A glutamate on a helix, with a second glutamate right beside it, marked the site recognized by this antibody Fv. The target was a phosphatase-like domain-containing, beta-lactamase hydrolase-like protein from Pseudomonadota. However believable they seem, the structures and binding effects described here were computed, and none was measured.

Target sequence: MTALLELTDTLSMAGQIQPADVAQLAAAGYETIICNRPDDEEPHQPSMDSIEEACAEAGVTFVRYPVTALTFPGDDLAAMDDAMNSGKKTLAYCRSGARSTNLWVATLAGEERQAAAVRAQQLGIPLSFVMQLG

Starting Fv: VH: QVQLVQSGAEVKKPGASVKVSCKAFGYTFRKKLIHWVRQAPGQGLEWVGWIFPSSGVANYAQKFQGRVTMTRDTSISTAYMELSRLRSDDTAVYYCARTKDSNFGFRIWGQGTMVTVSS VL: DIQMTQSPSSVSASVGDRVTIACRASESVIIWLNWYQQRPGKAPQLLIYANDYLHSGVPSRFSGSGSGTDFTLTINSLQPEDFATYYCQQSNLGPWTFGGGTKLEIK

This is the structural model for those sequences.
């Protein structure tokens, strides 16, 4: 299973997970898994359908919100704010975790966005996607 | 009603440490920065730093780097400011404060905690 | 860090007077300049935010103006309750910094 990077007390980020990882995440108390990666970006990439099926079997909520560099930050940041900042134990993943981290920063505004950017910098995650917004 | 309630007054000797608490009521504690501001007797307001309770990230004024640590416990909606290696010029009222709904100044202030540093 | 300079440090005035207090930032804070009133023995209270917006419940005799680096708080027709210390503060970029204060005293 890929390494988890803690962004908040309830939100972690990761690179691509596998369907087999979901049971371990559920046992660790994760209630929600968010996918920020479109299907078919790489050969042998697990589909969102396969991760969703594993989530259903483990009783974990699965949220689809794929973004690319061209579509970032997607068309419903309010939904990402609700999912990422709910206080429920949540994992968000993409290819490397960078898109998911940038989405988290983008869900916040004002001084809270600035504080989130500091956290991303502490973890060594570039904020190139947030920066392309302006 | 949104409220910040701070711990009581402290008297300390030079070289000691002090930890002031700030308990939040009436809002989602983890979602808003908590700022710390101090005021020495007869002096102006001085920003000490902030903490983002959600992540635990803190940022300090350069003057306090290396002596201040800000922490929180989200399970009890409480922020803390610890100042070490105290000296007499750290005598001040320490306030916690936050904005209300946006980055438009500090609308909510704690009542203040007097910290007196004397031999 | 953005340095905030207030002037004057104190003002003596009479009830009914008009008073202006200046605040200068070491670099532009655009419009992100706030004003606080502090009465003796009390925590500061927000008076004006974002240069010229009055906080809820603040009398219309208070007003703010300026932009960039130079800002002014104006109090028209002073009342007895206005004798306090006033602070400016920038909230454009962290750390949010305060001016040195202006004490308004009764003449």

The glutamates were target E111 and E112, and the site extended along their helix to A115 and R119 and across to a loop carrying T8, D9 and T10. Binder residues are marked HC for the heavy chain or LC for the light chain, and are numbered sequentially along each chain. Each mutant was compared with the parent, meaning the best design up to that point.

## HC R30K

HC R30K, in CDR-H1, came out far behind in the prediction. The arginine had formed a salt bridge with target D9 and hydrogen bonds to T8 and T10, whereas the lysine mutant could not be placed reliably on the target. Lysine kept the charge, so the loop probably depended on the broad guanidinium group, which can donate hydrogen bonds in several directions.

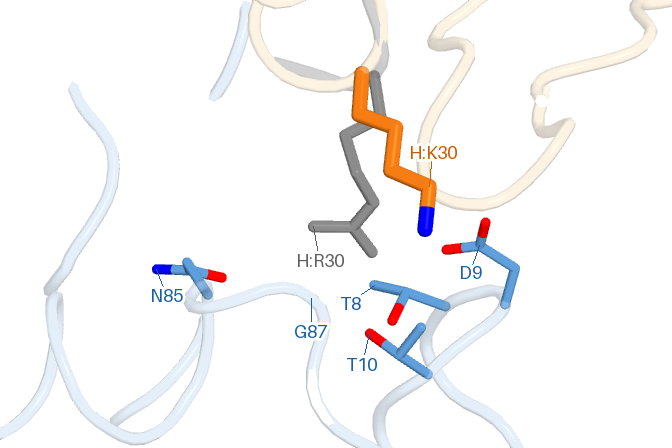
HC R30K is laid onto the parent's pose, with the old side chain gray, the new one orange and target T8, D9, T10, N85 and G87 blue. Dashes in these pictures mark polar contacts in a single prediction; the text goes by what most predictions agree on, which may be fewer bonds.

## HC T99R

Predicted affinity was higher with HC T99R, in CDR-H3, and this mutant became the parent. Threonine had only grazed target E111. The longer arginine lay against that glutamate and formed a salt bridge with it, a pairing of opposite charges that likely explained the gain. Framework residue HC T74 also settled against target D9.

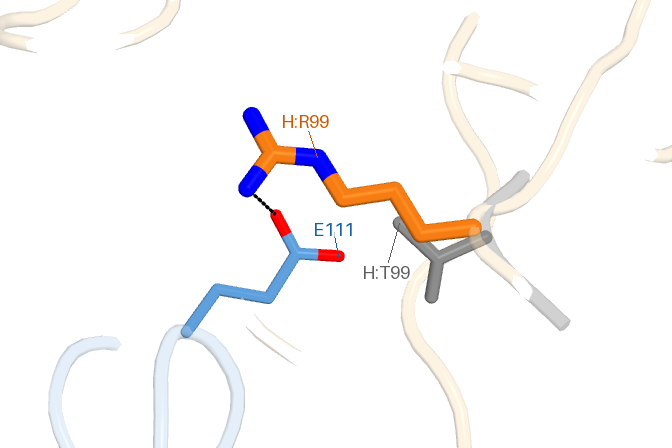
HC T99R is shown with target E111.

## HC R99K

HC R99K came out ahead in the prediction and was carried forward. Lysine kept both the close contact and the salt bridge with target E111, so the contacts did not explain the difference. Its smaller charged tip may simply have fitted the space better.

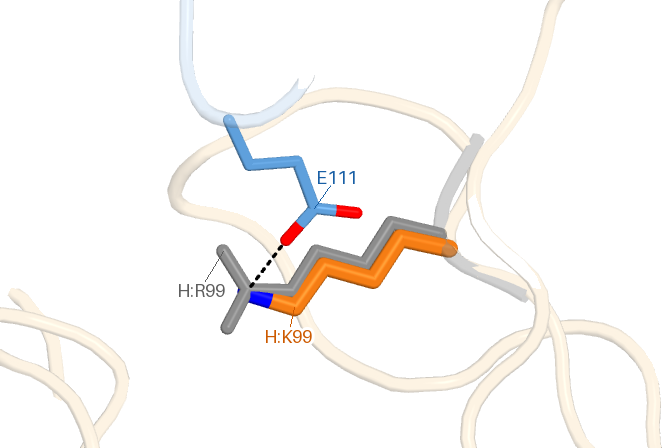
HC R99K is shown beside target E111.

## HC K99H

With HC K99H, predicted affinity was much lower. Histidine still touched target E111 and made hydrogen bonds to E111 and E112, but the salt bridge was gone. HC K32 also lost its contact and salt bridge with target E112. Histidine is mostly uncharged near neutral pH, and its hydrogen bonds apparently could not replace a positive charge at this acidic patch.

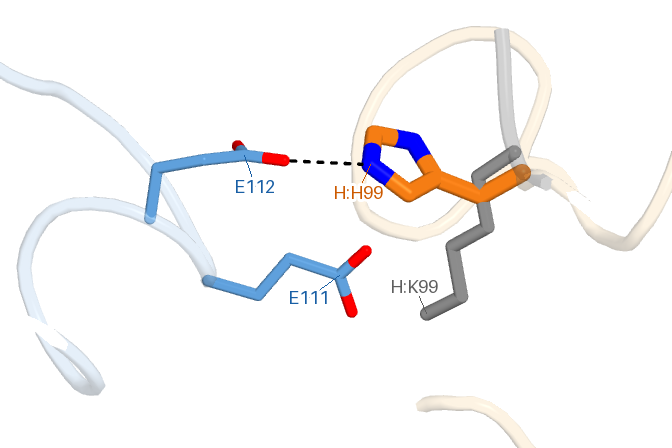
HC K99H is shown with target E111 and E112.

## LC W96L

The CDR-L3 swap LC W96L gave higher predicted affinity and entered the parent. Tryptophan had by then been only brushing target E111, and leucine made no lasting contact with the target. No new interaction accounted for the gain, although removing a bulky ring may have eased crowding where E111 met HC K99.

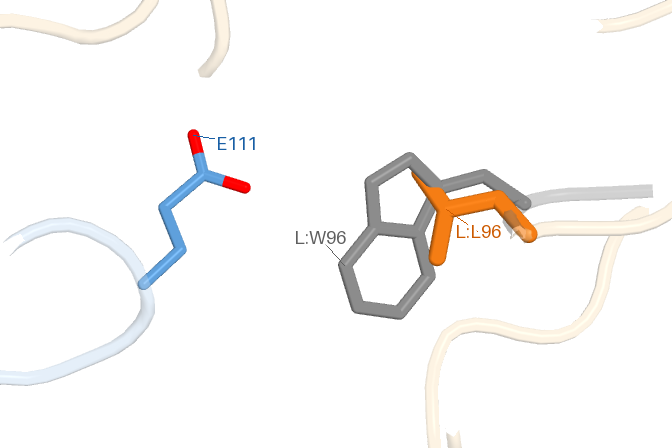
LC W96L is shown with target E111.

## HC K99S

HC K99S fell far behind the parent in the prediction. Serine offered a hydrogen bond to target E111 in place of lysine's packing and salt bridge, and HC S102 gained a hydrogen bond to the E111 backbone. Threonine, histidine and serine had now all ranked below lysine, suggesting that the position needed both reach and positive charge.

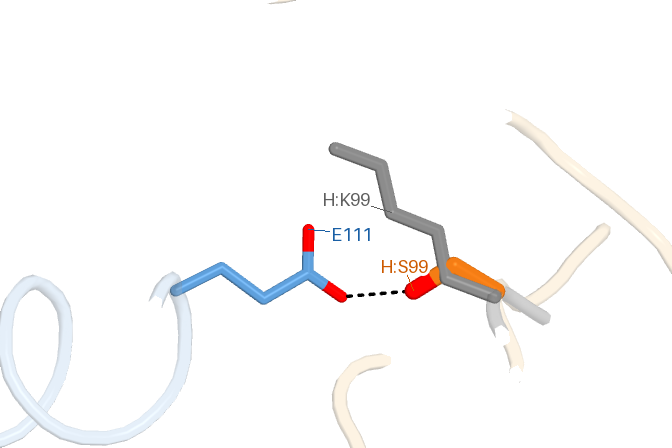
HC K99S is shown beside target E111.

## HC R30N

Predicted affinity was lower for HC R30N. In this parent, arginine formed a salt bridge with target D9 and hydrogen bonds to T10 and the backbone of N85. Asparagine held no stable contact, presumably being too short to span those loops and lacking the charge to pair with D9. Elsewhere, HC S55 came against target R119, while HC K32 lost its hold on target E112.

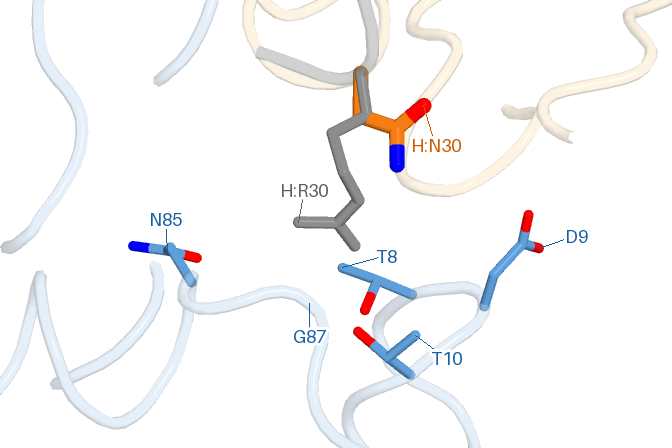
HC R30N is shown with target T8, D9, T10, N85 and G87.

## HC L33Y

HC L33Y, in CDR-H1, left predicted affinity far lower. Leucine had rested against target E111 and E112, with a backbone hydrogen bond to E112. The mutant yielded no dependable model of the complex, so its contacts were unknown. A rigid phenol ring may have been too large for the space beside the glutamates.

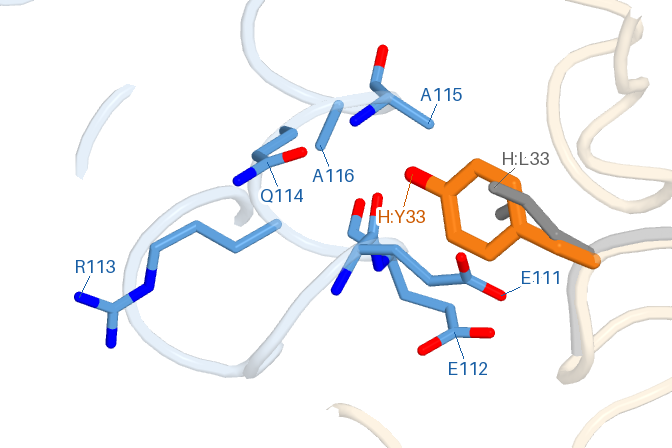
HC L33Y is laid onto the parent's pose, with target residues E111 through A116.

## HC S54K

The prediction put HC S54K, in CDR-H2, far behind. Serine had sat against target T8 while its backbone made a hydrogen bond to the backbone of D9. No binding arrangement could be assigned with confidence to the mutant. Main chains that approach so closely leave limited room, which probably disfavored a long, charged side chain.

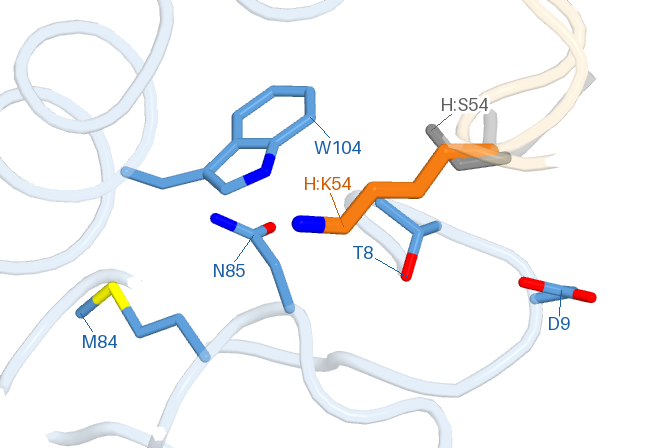
HC S54K is laid onto the parent's pose, with target T8, D9, M84, N85 and W104.

## HC S55R

Much lower predicted affinity followed HC S55R, at the next CDR-H2 position. Serine had lightly touched target L7, T8, W104 and R119, and with arginine the placement of the Fv became uncertain. Crowding in this partly hydrophobic recess and repulsion from target R119 were both plausible causes.

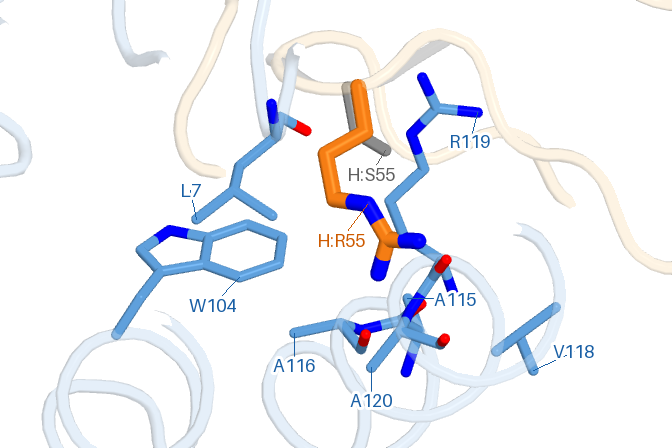
HC S55R is laid onto the parent's pose, with target residues including L7, W104 and R119.

## HC L33F

HC L33F came out far behind in the prediction. Leucine's fit against target E111 and E112 gave way to a complex too uncertain to interpret. Since phenylalanine lacks tyrosine's hydroxyl and also fared badly, the bulk or flat shape of the ring seemed the likelier problem.

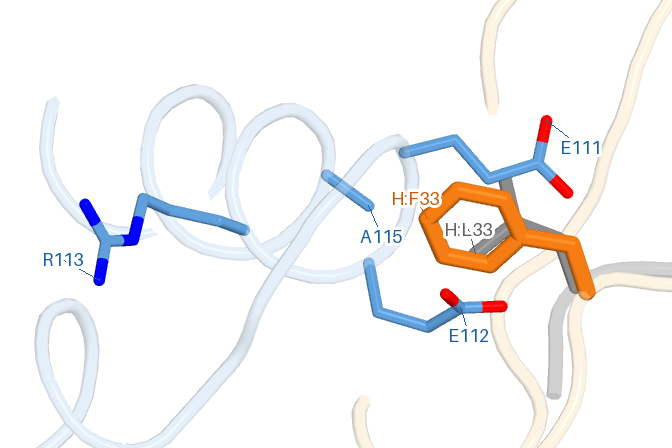
HC L33F is laid onto the parent's pose, with target E111, E112, R113 and A115.

## HC S55A

HC S55A had higher predicted affinity and became the parent. Where serine had made only glancing contacts, alanine nestled against target W104 and R119. HC V57 shifted from target V118 to A115, and HC T74 gained packing against target D9. A methyl group probably suited the indole ring and the arginine's hydrocarbon stem better than a hydroxyl did, while staying small enough to fit.

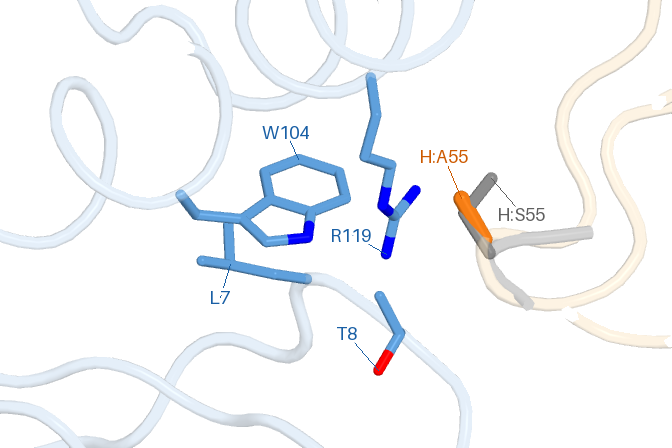
HC S55A is shown with target L7, T8, W104 and R119.

## HC W50F

Predicted affinity was far lower after HC W50F, in CDR-H2. Both rings touched target A115, but the surroundings changed: HC V57 moved from A115 back to target V118, and HC K32 lost its packing and salt bridge with target E112. The larger indole may have braced the neighboring loops in a way that phenylalanine could not.

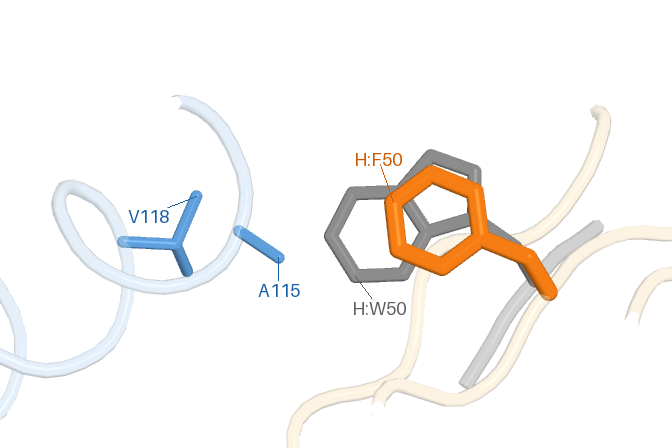
HC W50F is shown with target A115 and V118.

## HC S54N

HC S54N came out behind the parent in the prediction. Asparagine preserved the contact with target T8 and the backbone hydrogen bond with D9. However, target N85 lost both its backbone hydrogen bond from HC R30 and its contact with HC K31. Together with the lysine result, this suggested that extra size here disturbed the fit against the target loops.

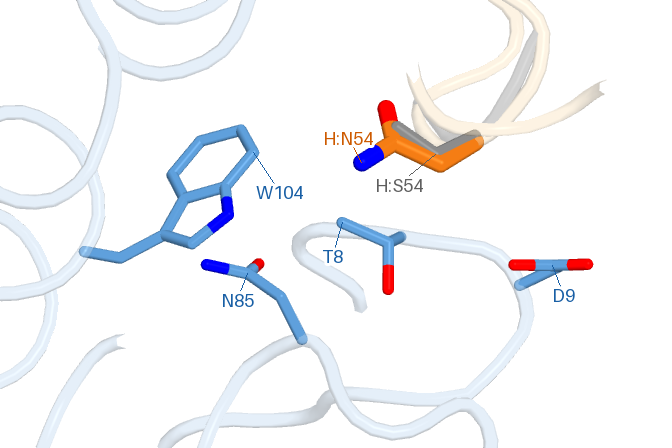
HC S54N is shown with target T8, D9, N85 and W104.

## HC K32R

HC K32R, in CDR-H1, left predicted affinity essentially unchanged, and the parent kept its lysine. Arginine retained the salt bridge with target E112, though not lysine's packing against it. The charge pair therefore seemed to matter more than the shape of the group that supplied it.

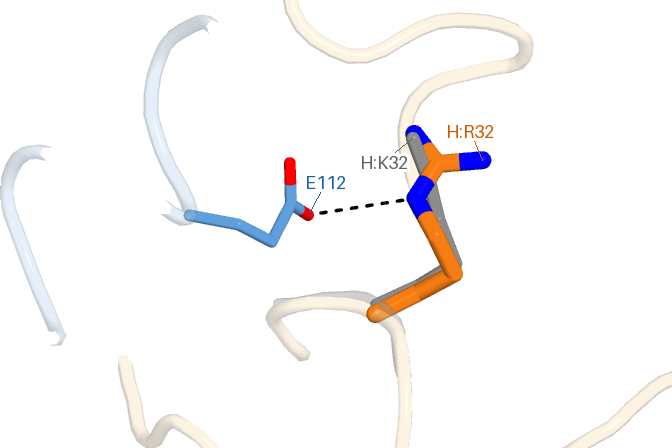
HC K32R is shown beside target E112.

## HC L33W

For HC L33W, predicted affinity was much lower. The parent's leucine lay against target E111 and E112, but the tryptophan mutant had no trustworthy placement. Tyrosine, phenylalanine and tryptophan had behaved alike, consistent with a space that accommodated a branched aliphatic chain and excluded large rings.

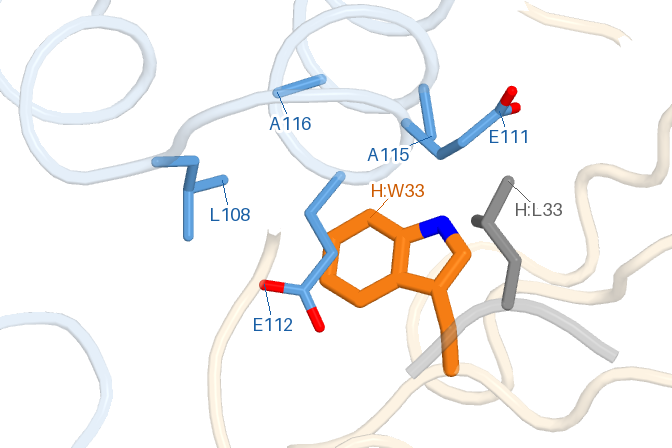
HC L33W is laid onto the parent's pose, with target L108, E111, E112, A115 and A116.

## HC H35F

The CDR-H1 swap HC H35F finished far behind in the prediction. Histidine had made a hydrogen bond to target E111, whereas phenylalanine could only lean against it, probably leaving the carboxylate short of a polar partner. HC K32 also lost its contact and salt bridge with target E112, and HC V57 slipped from target A115 to V118.

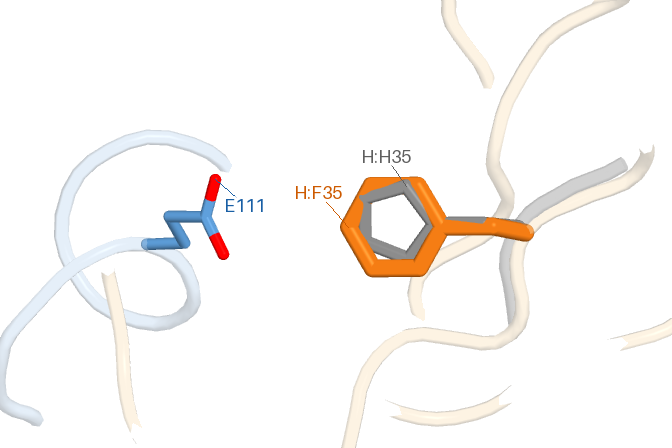
HC H35F is shown with target E111.

## The best design and what the target favored

The best design carried HC T99K + HC S55A + LC W96L. It came out far ahead of the start in the prediction, and its interface was modelled with confidence.

Final Fv: VH: QVQLVQSGAEVKKPGASVKVSCKAFGYTFRKKLIHWVRQAPGQGLEWVGWIFPSAGVANYAQKFQGRVTMTRDTSISTAYMELSRLRSDDTAVYYCARKKDSNFGFRIWGQGTMVTVSS VL: DIQMTQSPSSVSASVGDRVTIACRASESVIIWLNWYQQRPGKAPQLLIYANDYLHSGVPSRFSGSGSGTDFTLTINSLQPEDFATYYCQQSNLGPLTFGGGTKLEIK

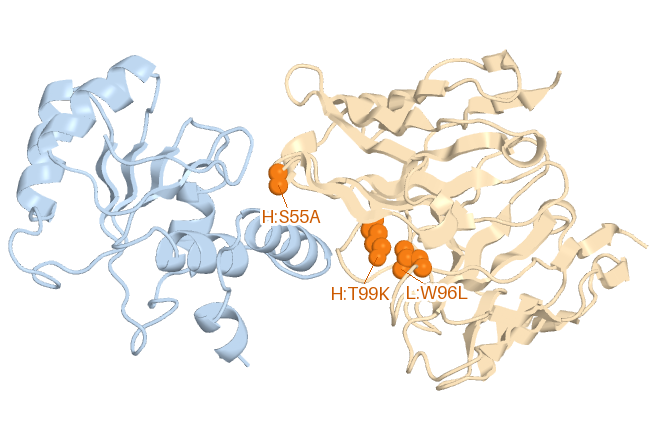
The whole final complex is shown with the target pale blue, the binder pale orange and the side chains that differ from the start as orange spheres.

At the target's glutamates, the predictions favored positive charge supported by hydrogen bonding. Target E111 was best served by lysine at HC 99, with arginine next, and by histidine at HC 35. Target E112 accepted either lysine or arginine at HC 32. The loop around target D9 was more selective, preferring arginine at HC 30 to both lysine and asparagine.

Around these charged contacts, the predictions favored closely matched sizes: leucine at HC 33 against the glutamates, tryptophan at HC 50 over target A115, serine at HC 54 beside target T8, and alanine at HC 55 against target W104 and R119. At LC 96, leucine was preferred to tryptophan despite making no lasting contact. The swaps to avoid, by the same predictions, were aromatic rings at HC 33, neutral side chains at HC 99, phenylalanine at HC 35 or HC 50, and larger side chains at HC 54 or HC 55, where even a positive charge was unwelcome on this largely acidic site.